Designing a minibinder for a short-chain dehydrogenase

A methionine, with its long and flexible side chain, sits on a helix of the target, a short-chain dehydrogenase. The site around it also takes in a strand, several loops and further helices. The binder is an 89-residue miniprotein, and each round applies script-chosen edits to the best design so far, called the current lead. Every structure and outcome here is computed, and none comes from an experiment.

Target sequence: MIGLYQPGYGVYAATKAAVEAMTHILAKELGSRRITVNAVAPGPVETRLFLEGKSEQQVRAIAAMNPFGRLGQPDDIAGIVAFLTGRDGGWVNGQVIRANGGVV

Starting binder: DDDDDDDDNTIVFLLFDEDGEFPPDEAEISRGRARRLLIFNPETGRLTFYRRPRNRRRFRPLAVSDSPIETAEELLAVAREFLAAAEEQ

Here is the predicted structure of the unmutated complex.
Amino acid sequence: MIGLYQPGYGVYAATKAAVEAMTHILAKELGSRRITVNAVAPGPVETRLFLEGKSEQQVRAIAAMNPFGRLGQPDDIAGIVAFLTGRDGGWVNGQVIRANGGVV
Amino acid sequence: DDDDDDDDNTIVFLLFDEDGEFPPDEAEISRGRARRLLIFNPETGRLTFYRRPRNRRRFRPLAVSDSPIETAEELLAVAREFLAAAEEQ
């Protein structure tokens, strides 16, 4: 049953798209309070969940698609979150930021 | 920005695909300077409010949404509630 086994995908996809739209809206609403709002889309990151069920060859193929020849690491994403929450990131606001090494 | 305790607040949404086990942990997000942070995980529908106490360098989760957030309206409402409650403290 396609609809039965996939109701969560529709809600998940709608929520993800809504977060991107709400990023712009919240940034405008909260700007007078000097609160920034951004979204980060990490792409493939080397986590236990990502690796589950994939062969070493599959993982290497995904990594090879990246201009850097590797998967993202958790620290790659933590770094941009730290930047966005710091003083140097204060002018980045209302943005959906793809932090994926250029794979897209 | 005359006082270190008057640091910026920020909201960051992490748009995980299938790797939702990786929100930044408290140690990694503390490398920023914000005192208050809201992180939403769209895969789990969970919104978490983090705050860095003045006597500590690391963020601690202070509030977590009770159930998965499924709509943009729910997300905005919960985010507003968390931010409002933090200001009254």

At the outset, the binder's first strand pairs with the target's strand through backbone hydrogen bonds to Thr36, Asn38 and Val40. The binder's second and third helices also rest against the target.

Q: What do N9R, F13V and D25Y do together? The binder's loop residue Asn9 touches target Ile35, and its first-strand Phe13 lies against target Val19, Leu26, Val37 and Ala39. Its Asp25, on the second helix, has no lasting contact.

A: Predicted binding is stronger, and all three edits are carried forward. Arg9 pairs its backbone with target Thr36, Val13 keeps the strand pairing while touching target Met22 and Ala39, and Tyr25 covers target Pro74 and Ile77. Longer pairing and new nonpolar packing probably help, but no edit can be credited alone.

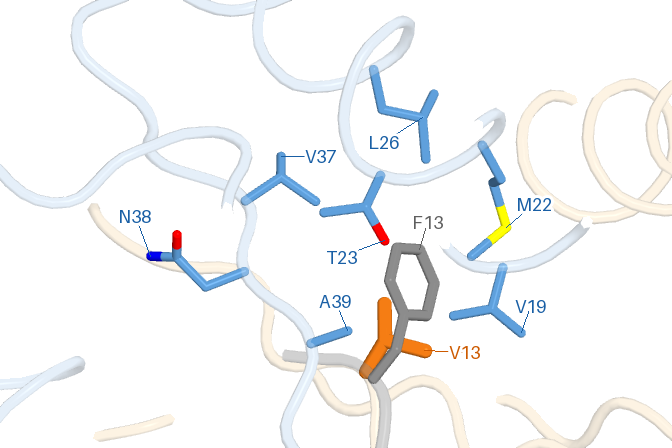
F13V, with the old side chain gray, the new one orange, and target residues including Val19, Met22, Leu26 and Ala39 blue. Dashes in these pictures mark polar contacts in a single prediction; the discussion ignores those that don't recur across predictions.

Q: How do D6K, R36I and R80T fare? The binder's first-helix Asp6 grazes target Arg87, its second-strand Arg36 lies near the like-charged target Arg33, and its third-helix Arg80 forms a salt bridge with target Glu29.

A: The calculation disfavors them, so the current lead stands. None of the new side chains holds a contact, and the binder shifts. Losing the salt bridge may outweigh any relief from charge repulsion.

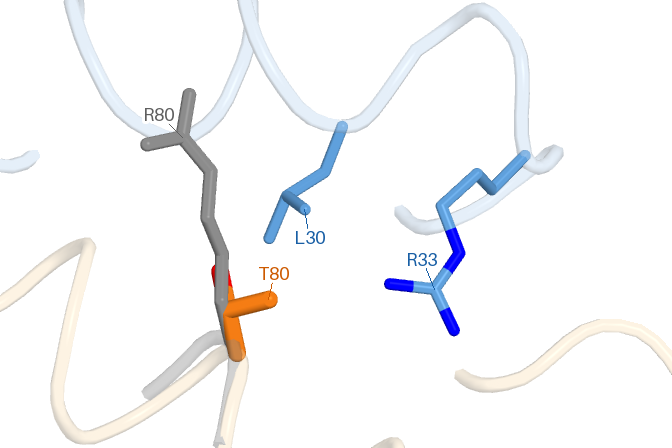
R80T near target Leu30 and Arg33, with the old binder laid onto the new pose.

Q: What follows from L15Y, I29Q and L75H? The binder's first-strand Leu15 touches target Val19 and Ala41, its second-helix Ile29 meets target Val81, and its third-helix Leu75 rests on target Ala18, Val19 and Met22.

A: Predicted binding is far weaker, and the edits are dropped. The binder cannot be placed reliably, so its new contacts are unknown. Each edit brings a polar group to a nonpolar contact, a plausible cause of the loss.

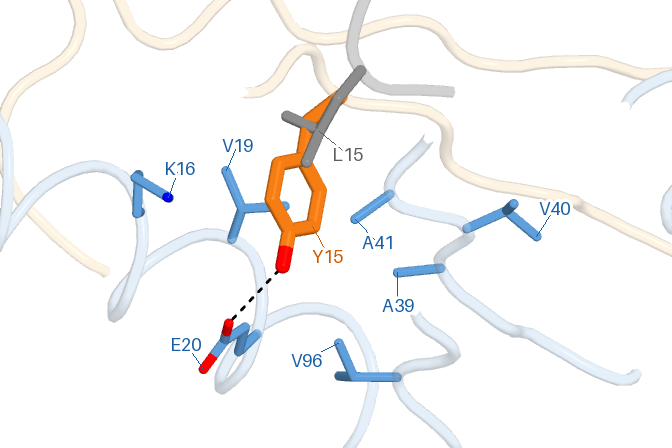
L15Y among target residues including Lys16, Val19 and Ala41.

Q: What about L38S? The binder's Leu38, on the second strand, only brushes target Met22.

A: This edit is disfavored by the calculation and set aside. Ser38 makes no lasting contact, and binder Val13 loses its hold on target Met22. The leucine may support the binder's own packing behind the interface, which a small polar serine would do poorly.

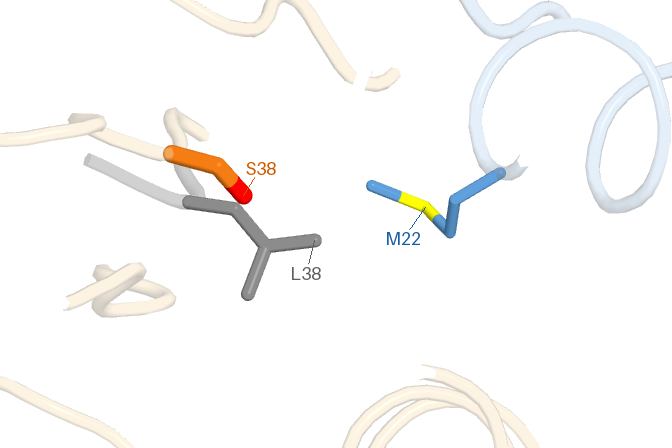
L38S beside target Met22.

Q: How does L14W affect the design? The binder's Leu14, in the first strand, leans on target Val40.

A: Predicted binding is weaker, so leucine stays. Trp14 touches target Thr23, Leu26 and Ala39 and pairs its backbone with target Asn38 and Val40, the partners of binder Val13 in the current lead. Binder Leu15 loses its backbone bond to target Val40. The strand appears to slip out of register to accommodate the large ring.

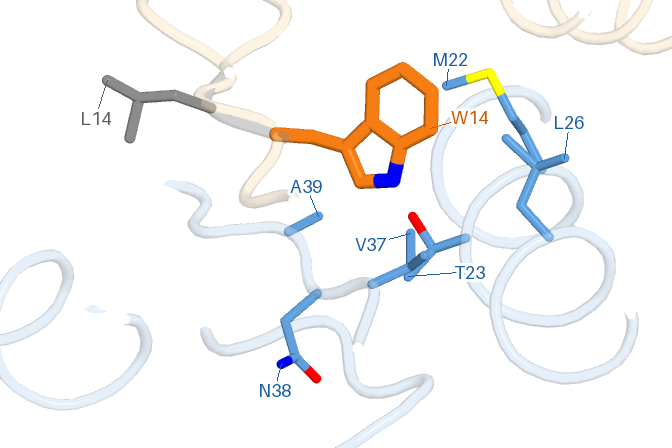
L14W near target Thr23, Leu26, Asn38 and Ala39, with the old binder laid onto the new pose.

Q: What does P42R do? The binder's Pro42 sits in a loop against target Tyr12.

A: Predicted binding is far stronger, and the edit joins the current lead. Arg42 still lies against target Tyr12 and adds a hydrogen bond to it. Elsewhere, binder Glu28 and Ile29 gain contacts with target Asp75 and Ala78, respectively. Arginine offers reach and hydrogen-bond donors that proline lacks, though freeing the loop from proline's constraint may also matter.

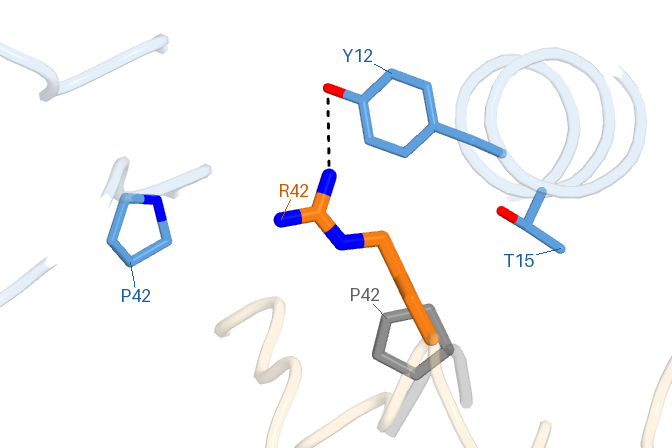
P42R with target Tyr12, Thr15 and Pro42.

Q: How does V13N fare? The binder's Val13 touches target Met22 and Ala39 from the middle of the paired strand.

A: The calculation strongly disfavors it, and valine stays. No dependable model of the complex emerges. Asparagine is close to valine in size, so the likely cost is burying a polar amide among nonpolar neighbors.

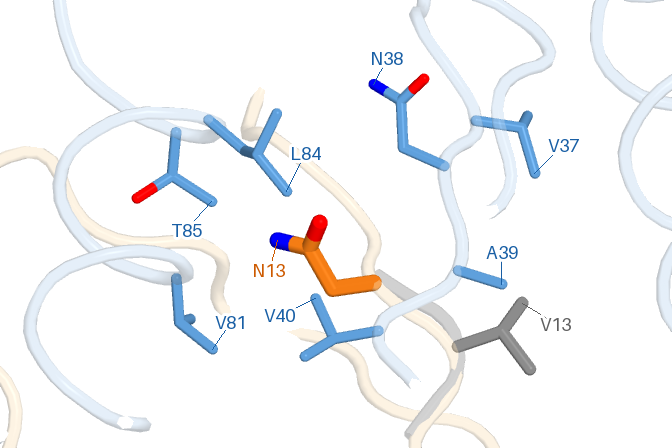
V13N laid onto the earlier design's pose, near target Val37, Asn38, Ala39 and Val40.

Q: What happens with V13F, L15W and A34Q? The binder's Val13 meets target Met22 and Ala39, its Leu15 meets target Val19 and Ala41, and its loop residue Ala34 skims target Val81 and Thr85.

A: Predicted binding is much weaker, and the set is discarded. The binder's position is too uncertain to read contacts from. Phenylalanine fits at position 13 in the starting design, so crowding from the added tryptophan is a reasonable guess, though the edits cannot be separated.

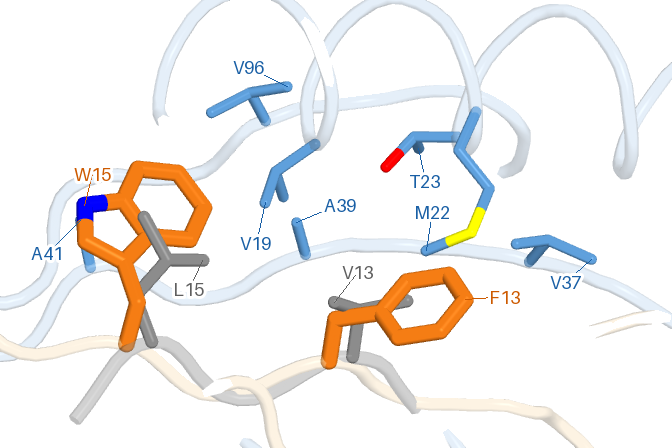
V13F and L15W near target Val19, Met22, Ala39 and Ala41.

Q: And L38R? In the current lead, the binder's Leu38 lightly touches target Leu26.

A: It is heavily disfavored by the calculation and is not kept. The variant has no reliable placement on the target. Together with the serine result, this suggests that the position needs a nonpolar side chain, perhaps for the binder's core, where a charge would be especially costly.

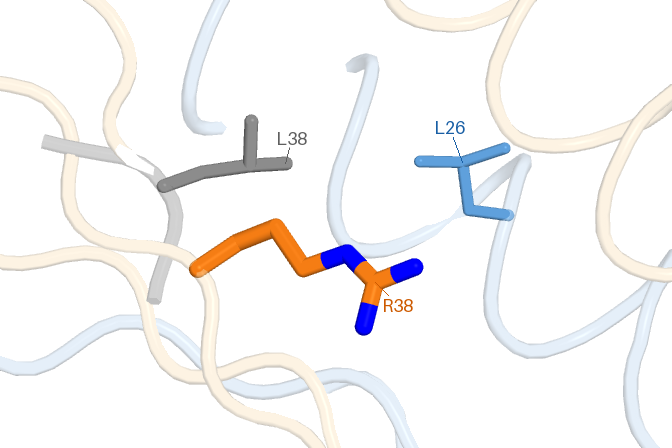
L38R beside target Leu26.

Q: What comes of V13L, L15D and A27P? The binder's Val13 and Leu15 together cover target Val19, Met22, Ala39 and Ala41, while its second-helix Ala27 has no lasting contact.

A: Predicted binding is far weaker, leaving the current lead in place. The strand stays paired, Leu13 adds a contact with target Val19, and Asp15 forms a salt bridge with target Lys16 but leaves target Ala41. Pro27 stays clear of the target. The bridge may not repay putting a charge against target Val19, and proline may disturb the helix.

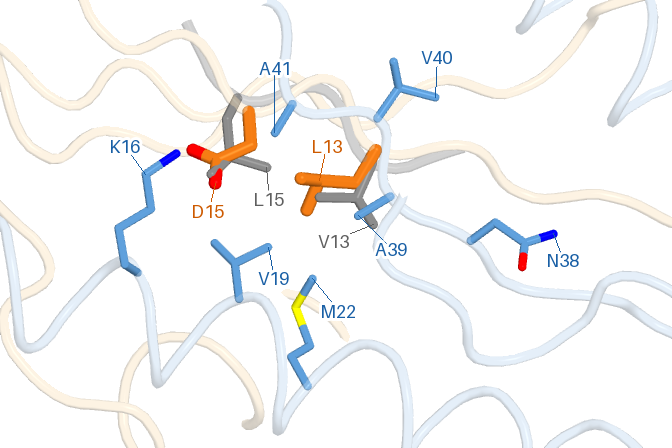
V13L and L15D near target Lys16, Val19, Met22 and Ala41.

Q: How do D8F, Y25E and R33S fare? The binder's first-helix Asp8 grazes target Ile35, and its loop residue Arg33 grazes target Thr85. Its Tyr25 lies across target Val45, Thr47, Pro74 and Ile77.

A: The calculation strongly disfavors the set, which is dropped. It yields no trustworthy complex. Trading an aromatic ring for a charge on a largely nonpolar patch is the likeliest cause, although the other edits may contribute.

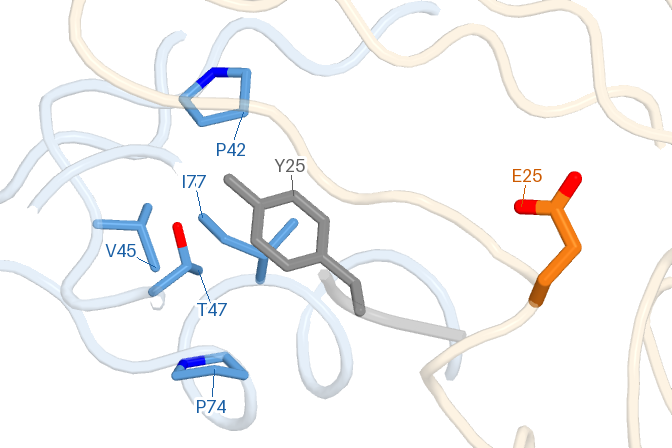
Y25E laid onto the earlier design's pose, near target Val45, Thr47, Pro74 and Ile77.

Q: What is the effect of I11K? The binder's first-strand Ile11 rests on target Ile35 and Val37 and pairs its backbone with target Thr36 and Asn38.

A: Predicted binding is far weaker, so isoleucine stays. The calculation cannot settle on a placement. A branched nonpolar residue suits both the strand and these neighbors, whereas lysine probably buries a charge without a partner.

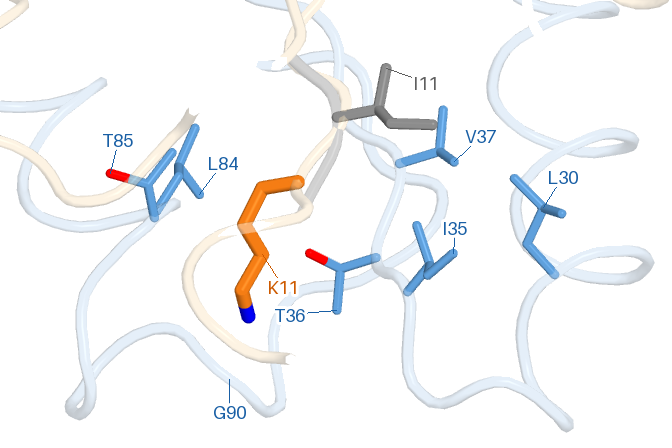
I11K among target residues including Leu30, Ile35 and Val37.

Q: What about D8W, R9F and E18V? The binder's Asp8 brushes target Ile35, its Arg9 pairs with the backbone of target Thr36, and its loop residue Glu18 touches target Leu49.

A: The combination is strongly disfavored by the calculation and left behind. Trp8 only skims target Arg34, Phe9 trades the backbone pairing for contact with target Ile35, and Val18 holds no contact. Fraying at the end of the paired strand may account for part of the loss.

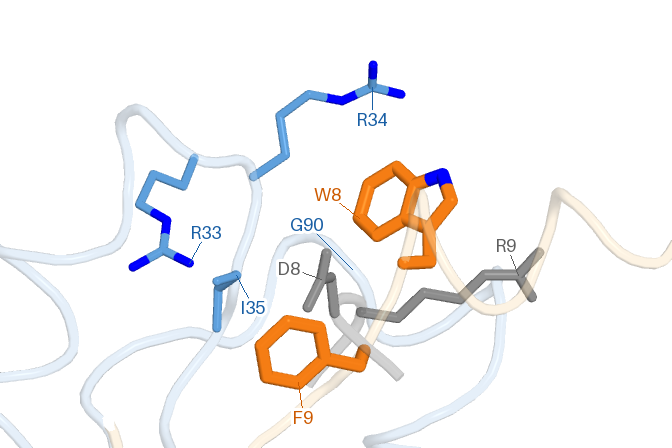
R9F and D8W near target Arg33, Arg34 and Ile35.

Q: What do L15P, E28A and R42P do? The binder's Leu15 touches target Val19 and Ala41 and bonds to the backbone of target Val40. Its second-helix Glu28 meets target Pro74 and the like-charged Asp75, and its Arg42 hydrogen-bonds to target Tyr12.

A: Predicted binding is much weaker, and none is kept. The binder shifts, with Pro15 just reaching target Val40, Ala28 grazing target Ala78, and Pro42 touching target Tyr12 without a hydrogen bond. Proline lacks the backbone amide hydrogen used in strand pairing, so Pro15 probably adds to the cost of undoing P42R.

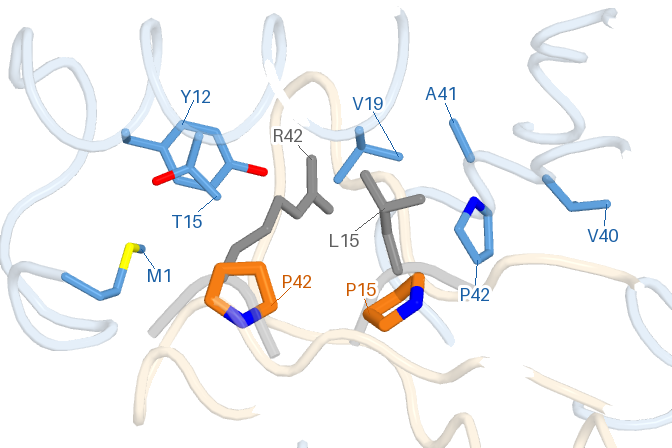
L15P and R42P near target Tyr12, Val19, Val40 and Ala41.

Q: How does P24E fare? The binder's Pro24, early in the second helix, rests on target Thr47.

A: The calculation favors it, and it enters the current lead. Glu24 touches target Thr47 and Arg48 and hydrogen-bonds to the backbone of target Arg48 and Leu49. A carboxylate suits the free backbone amides at the start of a helix, which probably explains the gain.

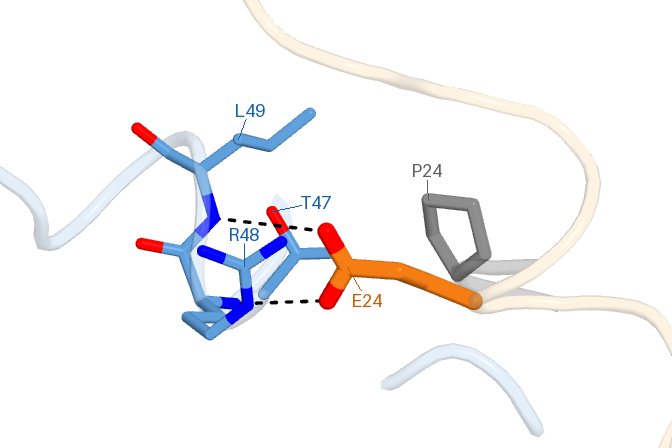
P24E with target Thr47, Arg48 and Leu49.

Q: What follows from R42M, E70M and L76Y? The binder's Arg42 now only brushes target residues Tyr12 through Lys16, and its loop residue Glu70 grazes target Gly10. Its third-helix Leu76 lies on target Met22, Ile25 and Leu26.

A: Predicted binding is weaker, so the current lead holds. Met42 touches target Tyr12, Thr15 and Lys16, while Met70 has no lasting contact. Tyr76 gains a hydrogen bond to target Glu29 but leaves target Met22. Losing that packing, or the arginine, may outweigh the added contacts.

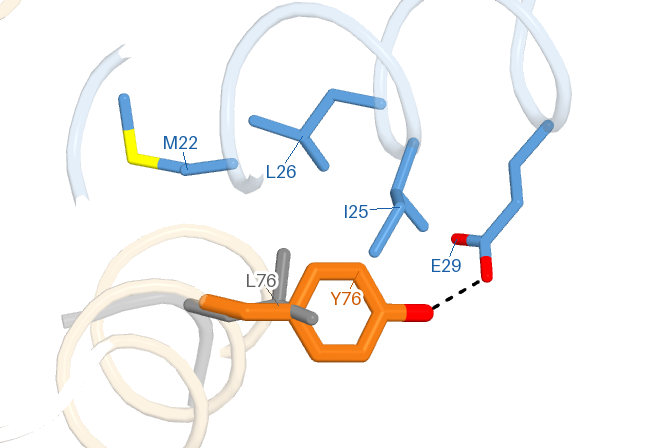
L76Y with target Met22, Ile25, Leu26 and Glu29.

Q: What does T10S do? The binder's Thr10, at the start of the first strand, leans on target Thr85.

A: Predicted binding is about the same, and threonine stays. Ser10 makes the same contact, suggesting that threonine's methyl group adds little here.

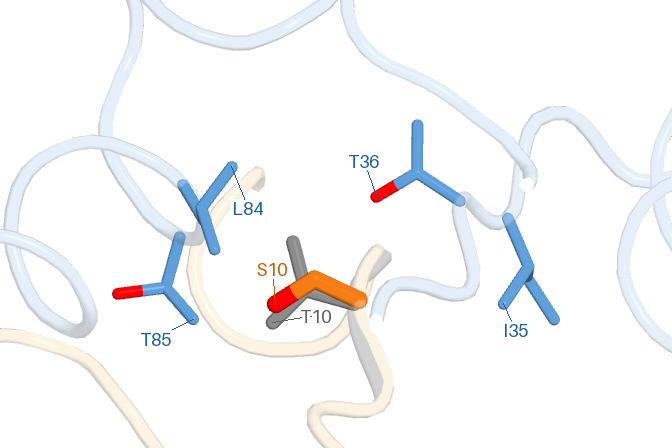
T10S near target Ile35, Thr36, Leu84 and Thr85.

Q: How about T10R, E18R and D19K? The binder's Thr10 touches target Thr85, its Glu18 now forms a salt bridge with target Lys54, and its loop residue Asp19 skims target Leu49 and Phe50.

A: The calculation shows no clear preference, and the edits are not adopted. Arg10 adds hydrogen bonds to the backbone of target Leu84 and Gly86. Arg18 bonds to the backbone of target Leu49 and bridges to target Glu52, but sits near the positive target Lys54. Lys19 grazes target Leu49. The new polar contacts may merely offset the lost bridge and the repulsion.

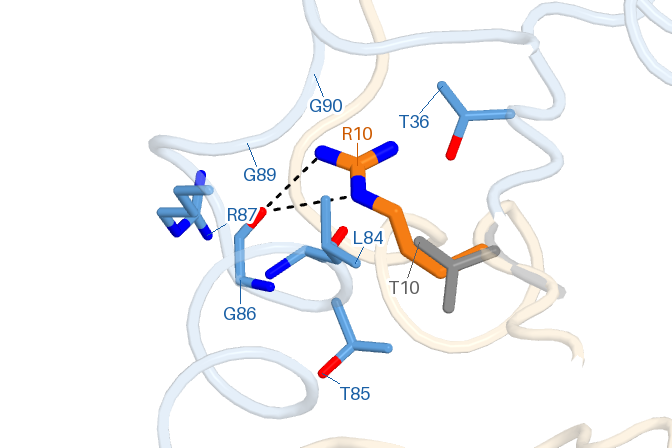
T10R near target Leu84, Thr85, Gly86 and Arg87.

Q: What is the effect of D6A? The binder's Asp6, in the first helix, now has no lasting contact with the target.

A: Predicted binding is essentially unchanged, and the current lead remains. Ala6 also stays clear of the target, which fits a position outside the interface. Binder Arg42 regains its hydrogen bond to target Tyr12 with no clear benefit, so that bond alone may not explain the effect of P42R.

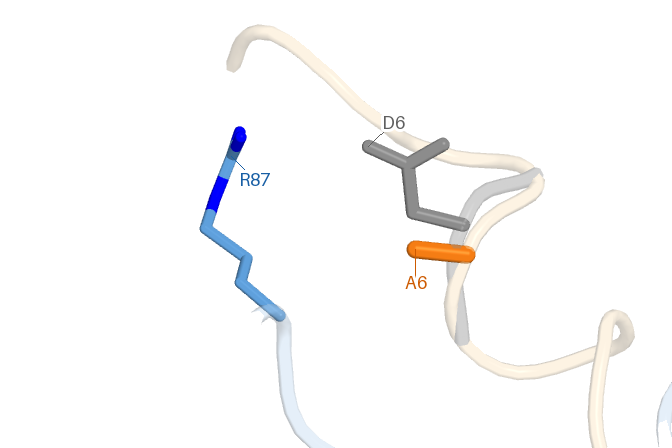
D6A with target Arg87.

The best design overall carries N9R, F13V, P24E, D25Y and P42R. Its predicted binding is far stronger than that of the starting design, and its interface is modelled with confidence.

Final binder: DDDDDDDDRTIVVLLFDEDGEFPEYEAEISRGRARRLLIFNRETGRLTFYRRPRNRRRFRPLAVSDSPIETAEELLAVAREFLAAAEEQ

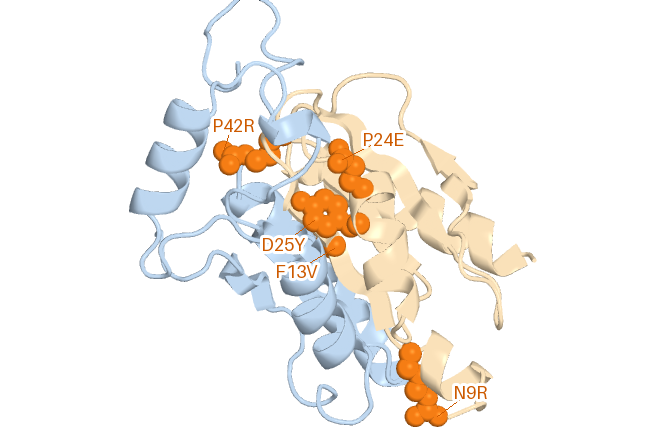
The whole final complex, with the target pale blue, the binder pale orange, and side chains that differ from the start as orange spheres.

The predictions favor a binder strand paired in register with target Thr36, Asn38 and Val40, bearing moderately sized nonpolar side chains at Ile11, Val13 and Leu15. On one flank, binder Tyr25 covers target Val45, Pro74 and Ile77. On the other, binder Leu75 and Leu76 cover the helix around target Met22, while binder Arg80 and Glu87 form salt bridges with target Glu29 and Arg33. Support for Leu15 and these flanking residues comes from grouped edits or modelled contacts alone. The gains traced to single edits are arginine at binder position 42, near target Tyr12, and glutamate at position 24, facing the backbone of target Arg48 and Leu49.

The predictions disfavor polar or charged replacements at binder positions 11, 13 and 38, and tryptophan at 14. They also disfavor every tested combination that puts an aromatic ring, a charge or proline at 15. They leave more freedom at the edges, where the binder tolerates alanine at position 6 and serine at position 10.